The binder, a nanobody, covers a mostly loop-built surface of the bleomycin resistance protein from Pseudomonas, where charged side chains lie among prolines and other nonpolar residues. All structures and binding effects here are computed estimates, untested by experiment.

Target sequence: MHYNQLVPELNITNLAESLSFYTAILGFEIKYQRTNPDFAFLELNGAQLMLEEIQPDSWLMGELVRPFGRGMNLSIECPDLAAIAANIHASGIALFEELHEAWYATDDGEFGQRQLLVADPDGYLLRLTEEIGKRPLA

Starting nanobody: EVKLVESGGGLVQPGGSLRLSCAASGSISNMYGQGWYRQTPGKQRDLVADIFGGVNPMYGDSVKGRFTISRDNTKNTVYLQMNSLKPEDTAVYYCYGFFIRKGPYWGQGTQVTVSS

Residues are numbered sequentially along each chain, without an antibody numbering scheme. Initially, binder Asp50 and Arg101 form salt bridges with target Arg66 and Glu97, respectively. Each mutant carries swaps in the binder and is compared with the incumbent, the best design so far.

## Mutant 1

Val55→Phe changes a CDR2 residue that only grazes target Glu17. Computed binding goes up sharply, and the mutant becomes the incumbent. The ring packs against target Phe21, Ile93, Ala119, Asp120 and Pro121, probably filling a largely hydrophobic patch that valine leaves uncovered.

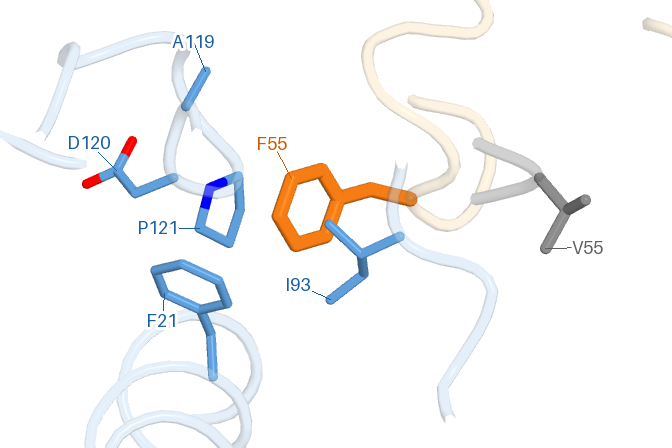
Val55→Phe beside target Phe21, Ile93 and Pro121, with the old binder overlaid on the new pose, the old side chain gray, the new one orange and target residues blue. Only one of the repeated predictions is pictured each time, with dashes for its possible hydrogen bonds; the text follows the consensus of the predictions, so the two can differ.

## Mutant 2

Phe98→Tyr adds a hydroxyl to a CDR3 ring resting on target Pro67. The swap is predicted to be neutral and is not kept. Tyrosine retains the proline contact, and its hydroxyl apparently finds no useful partner.

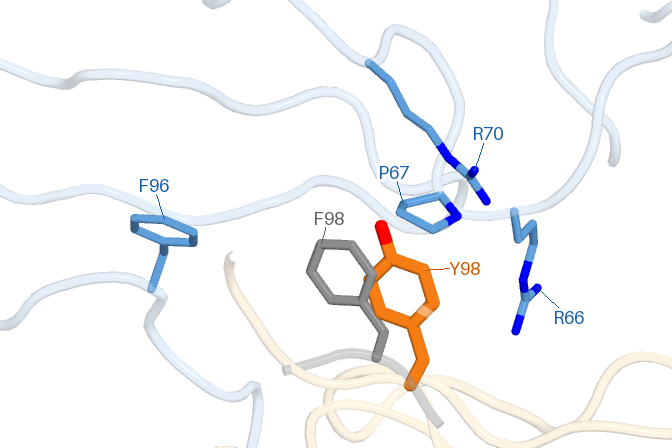
Phe98→Tyr near target Pro67 and Arg70.

## Mutant 3

Tyr32→Leu and Phe52→Leu remove two rings. In CDR1, Tyr32 lies against target Ala94, Leu95, Phe96 and Ala119, hydrogen-bonding to both alanine backbones. In CDR2, Phe52 touches target Arg66, Pro67 and Gly123.

The prediction hardly moves, so the incumbent stays. Leu32 merely brushes Ala94, and Leu52 meets target Pro121. New framework contacts, including a salt bridge from binder Arg45 to target Glu63, may offset the losses.

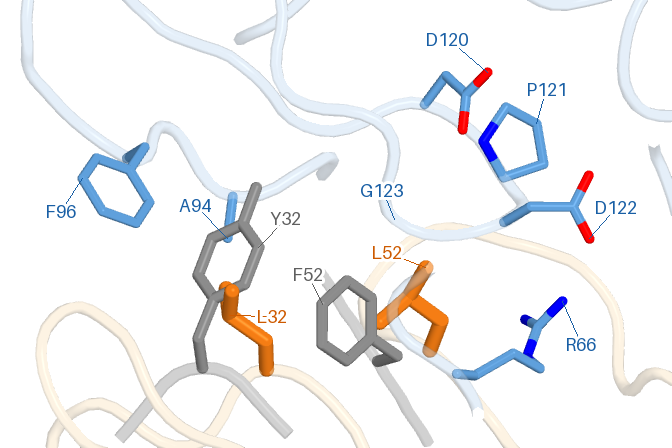
Tyr32→Leu and Phe52→Leu near target Arg66, Ala94 and Pro121.

## Mutant 4

Gly33→Val adds a side chain at a CDR1 position with no stable target contact. This mutant comes out ahead in the prediction and takes over as incumbent. Val33 packs on target Arg66, and binder Arg45 pairs with target Glu63. An arginine's charged tip sits on a hydrocarbon stem, so it can be a good partner for a small nonpolar group.

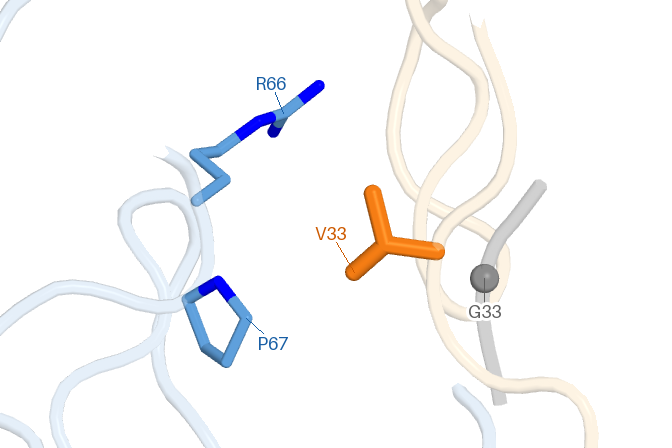
Gly33→Val beside target Arg66 and Pro67.

## Mutant 5

Gly54→Ile and Met58→Leu both fall in CDR2. The glycine skims target Gly92 and Ile93, while the methionine rests on target Thr13 and Arg66. The modelled interaction gets stronger, and both swaps are carried forward.

Ile54 now packs against Gly92 and Ile93, while Leu58 keeps methionine's partners. Extra nonpolar burial beside binder Phe55 is a plausible reason, but neither swap is tried alone, so the credit cannot be divided.

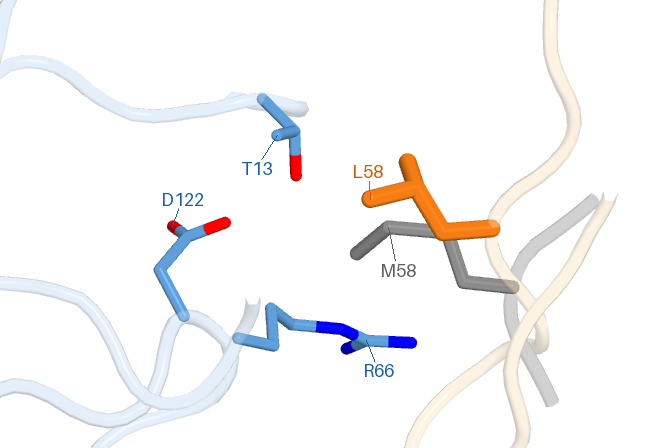
Met58→Leu, one of the two swaps, near target Thr13 and Arg66.

## Mutant 6

Phe52→Trp enlarges a ring that now contacts target Arg66, Pro121 and Gly123. The mutant underperforms in silico and is dropped. Tryptophan keeps those partners, reaches target Ala119 and hydrogen-bonds to the backbone at Asp120 and Pro121. However, binder Tyr32 leaves Ala119, and binder Asn56 loses its backbone hydrogen bond to Arg66. The bulkier ring may gain contacts at its neighbors' expense.

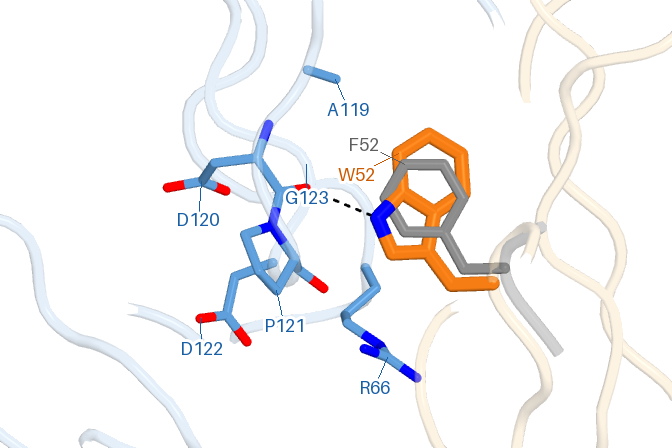
Phe52→Trp among target Arg66, Ala119, Asp120 and Pro121.

## Mutant 7

Val33→Gly removes the side chain lying against target Arg66. Computed binding goes down steeply, and valine stays. Glycine makes no lasting contact, and binder Tyr96, in CDR3, loses its hold on target Val65, Arg66 and Arg70. Valine therefore seems to help seat this whole target loop against the nanobody.

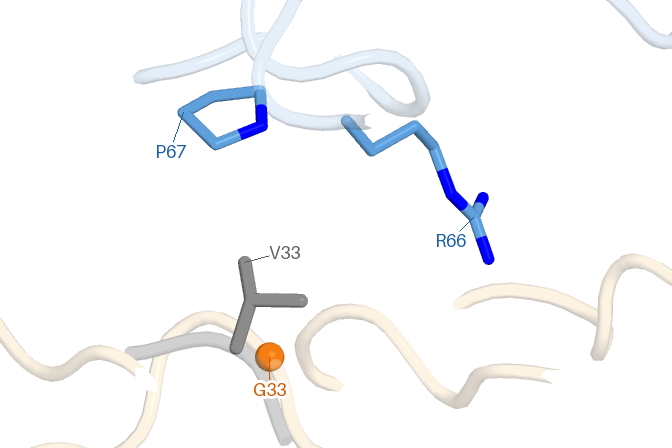
Val33→Gly beside target Arg66 and Pro67.

## Mutant 8

Asn56→Ser shortens a CDR2 residue that packs on target Glu17 and uses its own backbone to hydrogen-bond with Glu17 and Arg66. The mutant comes out level in the prediction, leaving the incumbent in place. Serine preserves the backbone bonds and adds a side-chain bond to Glu17, which suggests that either small polar residue can serve.

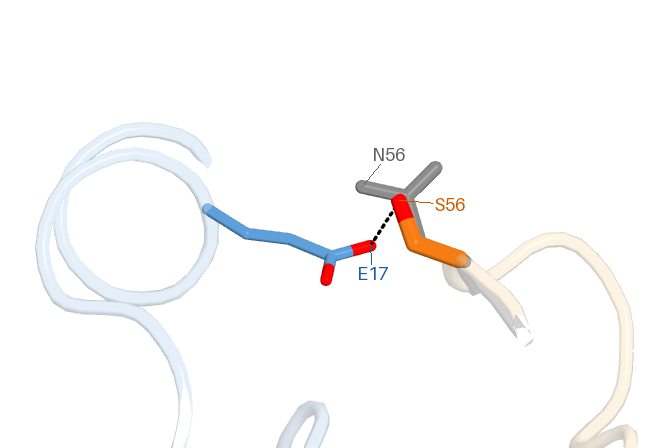
Asn56→Ser next to target Glu17.

## Mutant 9

Leu58→Trp and Tyr96→Trp introduce two large rings. Leu58 touches target Thr13 and Arg66. Tyr96 packs on target Val65 and hydrogen-bonds to Arg70 and the backbone of Arg66. The pair is predicted to be strongly deleterious and is discarded.

Trp58 keeps leucine's partners, while Trp96 rests on target Arg66 and Pro67 without tyrosine's hydrogen bonds. Binder Val33 and Phe52 also lose Arg66. Crowding and lost polar contacts are both plausible causes, and either swap could be responsible.

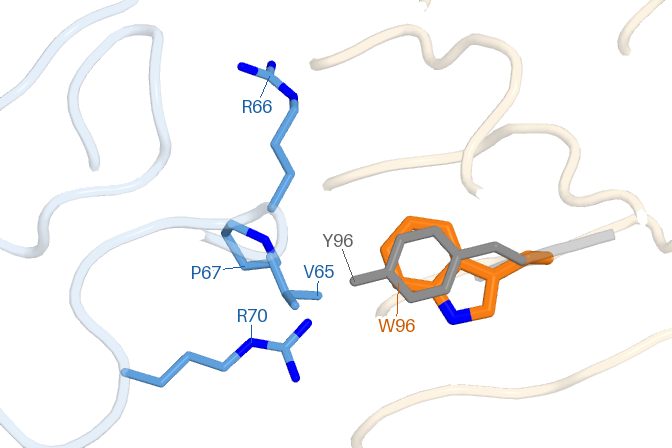
Tyr96→Trp, one of the two swaps, near target Val65, Arg66, Pro67 and Arg70.

## Mutant 10

Val33→Ala trims the side chain on target Arg66 to a methyl group. The mutant comes out behind in the prediction, though by less than the glycine version, and is set aside. Alanine scarcely reaches the arginine. The order of valine, alanine and glycine fits the idea that this position has a small space to fill.

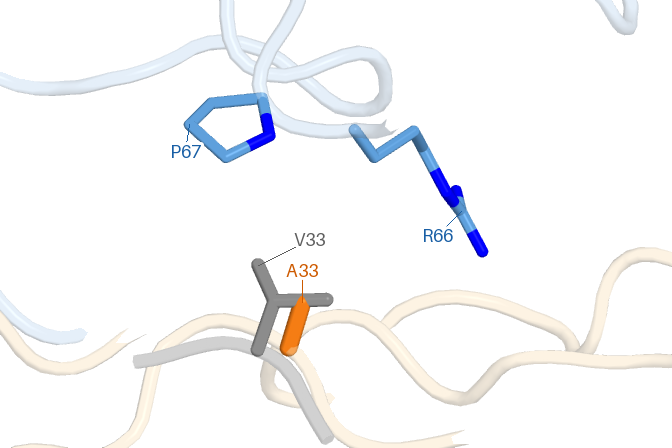
Val33→Ala beside target Arg66 and Pro67.

## Mutant 11

Asn56→Trp replaces the residue bonded to target Glu17 and Arg66, and Phe98→Asp replaces a ring now touching target Pro67 and Arg70. The modelled interaction gets much weaker, so neither is adopted.

Trp56 spreads onto target Phe21, Ile93, Asp120 and Pro121, the patch binder Phe55 already uses, and loses the backbone bond to Glu17. Asp98 still touches Pro67 and forms a salt bridge with Arg70. Competition between rings could explain the drop, as could the cost of stripping water from aspartate.

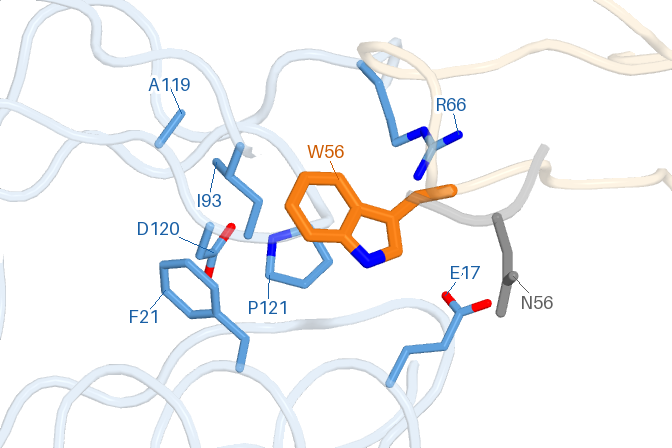
Asn56→Trp, one of the two swaps, near target Glu17, Phe21, Ile93 and Pro121.

## Mutant 12

Tyr32→Leu and Phe52→Leu return in the current incumbent, where Tyr32 touches target Ala119 and Phe52 touches target Arg66, Pro121 and Gly123. Computed binding is again essentially unchanged, and the rings stay. Leu32 packs on target Pro67 and Ala119, and Leu52 on Arg66, Pro121 and Asp122. Nonpolar packing seems sufficient for this pair, even without aromatic rings.

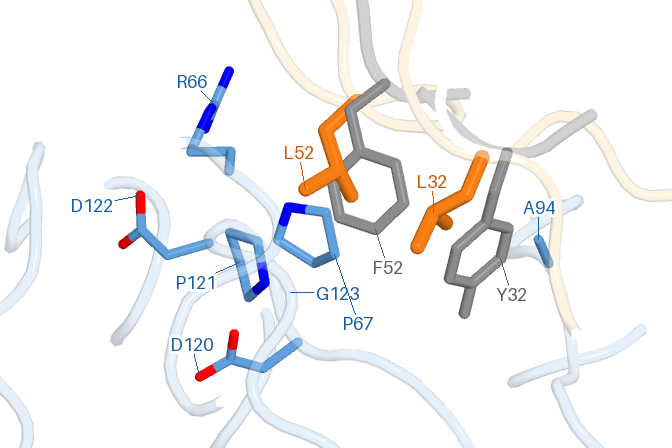
Tyr32→Leu and Phe52→Leu near target Arg66, Pro67, Pro121 and Asp122.

## Mutant 13

Phe55→Leu alters the ring on target Phe21, Ile93, Asp120 and Pro121, while Tyr96→Glu alters the residue holding target Val65, Arg66 and Arg70. The mutant underperforms badly in silico and goes no further.

Leu55 touches only target Glu17 and Pro121, and Glu96 finds no steady partner despite its charge complementing the arginines. Two likely anchors are disturbed together, so their separate costs are unknown.

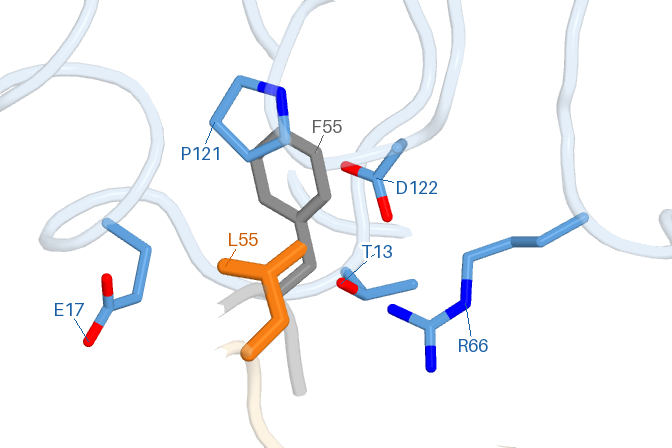
Phe55→Leu near target Glu17 and Pro121, with the old binder overlaid on the new pose.

## Mutant 14

Phe98→Gln and Ile100→Phe change CDR3, where Phe98 rests on target Pro67 and Arg70, and Ile100 on target Phe96. The mutant comes out far behind in the prediction, and the incumbent holds.

Gln98 keeps Pro67 and hydrogen-bonds to Arg70, while Phe100 covers target Ala94, Leu95 and Phe96. These contacts do not readily explain the loss. A ring may matter at binder position 98, where tyrosine is tolerated, but both polar replacements arrive with a second swap.

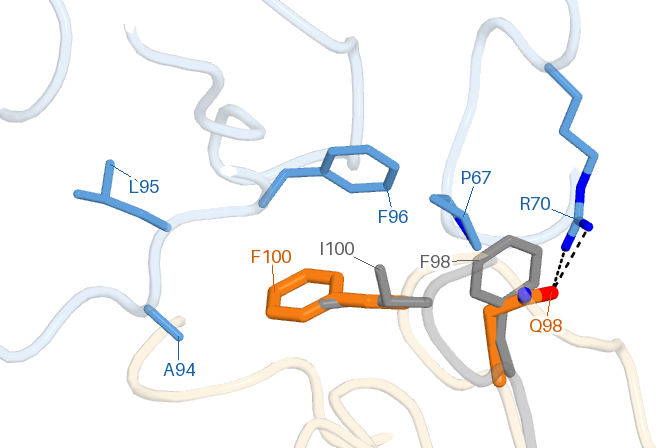
Phe98→Gln and Ile100→Phe near target Pro67, Arg70, Ala94, Leu95 and Phe96.

## Mutant 15

Leu58→Phe puts a ring in place of the side chain touching target Thr13 and Arg66. Computed binding goes down markedly, and leucine is retained. Phe58 keeps Thr13 but loses Arg66. A rigid ring may fit here less well than an aliphatic chain, which would also be consistent with the earlier Trp58 mutant.

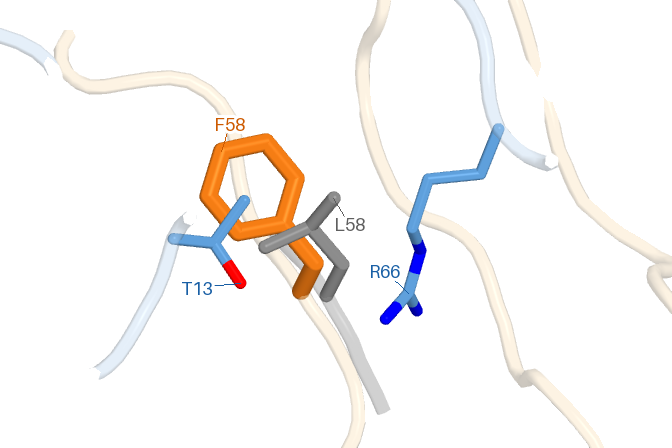
Leu58→Phe beside target Thr13 and Arg66.

## Mutant 16

Phe52→Glu and Phe55→Lys exchange rings for charges. Phe52 touches target Arg66, Pro121 and Gly123, and Phe55 covers target Phe21, Ile93, Asp120 and Pro121. Together the swaps are predicted to be highly deleterious, and neither is kept.

Glu52 forms a salt bridge with Arg66 and hydrogen-bonds to the Gly123 backbone. Lys55 makes no stable contact, and binder Ile54 leaves target Gly92 and Ile93. The new polar bonds probably cannot repay the lost hydrophobic packing.

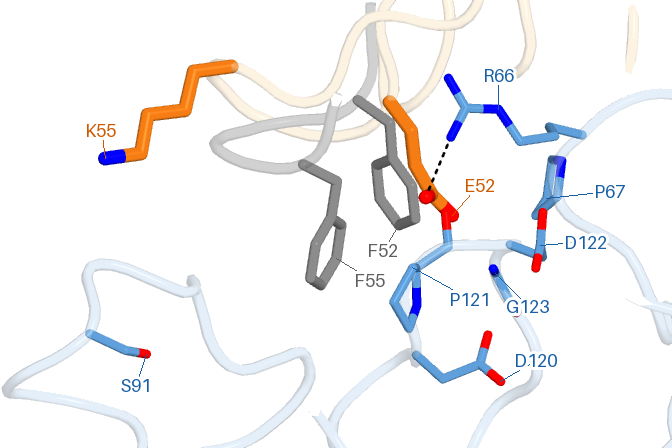
Phe52→Glu and Phe55→Lys near target Arg66, Asp120, Pro121 and Gly123.

## What the target wants

The best design overall is mutant 5, carrying Gly33→Val, Gly54→Ile, Val55→Phe and Met58→Leu. It comes out far ahead of the start in the prediction, with a confidently modelled interface.

Final nanobody: EVKLVESGGGLVQPGGSLRLSCAASGSISNMYVQGWYRQTPGKQRDLVADIFGIFNPLYGDSVKGRFTISRDNTKNTVYLQMNSLKPEDTAVYYCYGFFIRKGPYWGQGTQVTVSS

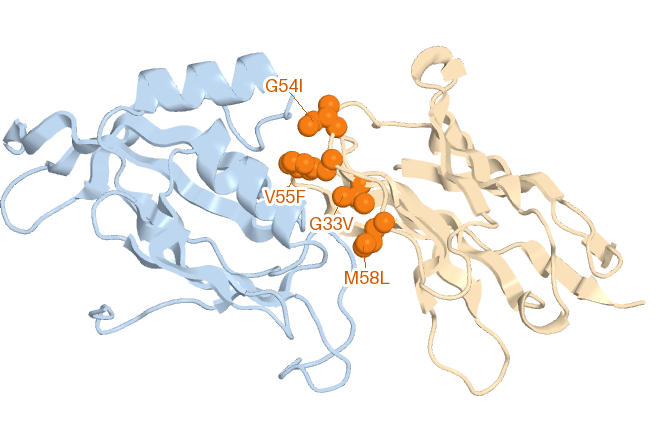
The final complex, with the target pale blue, the binder pale orange and the side chains that differ from the start as orange spheres.

The predictions favor covering two areas. The patch around target Phe21, Ile93 and Pro121 suits phenylalanine at binder position 55, with Ile54 alongside. The loop around target Arg66 suits valine at binder position 33 and an aliphatic residue such as leucine at 58. Binder Asp50 and Tyr96 supply that loop's polar partners, though neither is tested alone.

There is modelled latitude for asparagine or serine at binder position 56, phenylalanine or tyrosine at 98, and leucines together at 32 and 52. The predictions argue against shrinking Val33, enlarging Phe52 or placing a ring at 58. Less certainly, because the swaps come in pairs, they also disfavor replacing Tyr96 or trading the interface phenylalanines for polar or charged residues, even when a new hydrogen bond or salt bridge appears.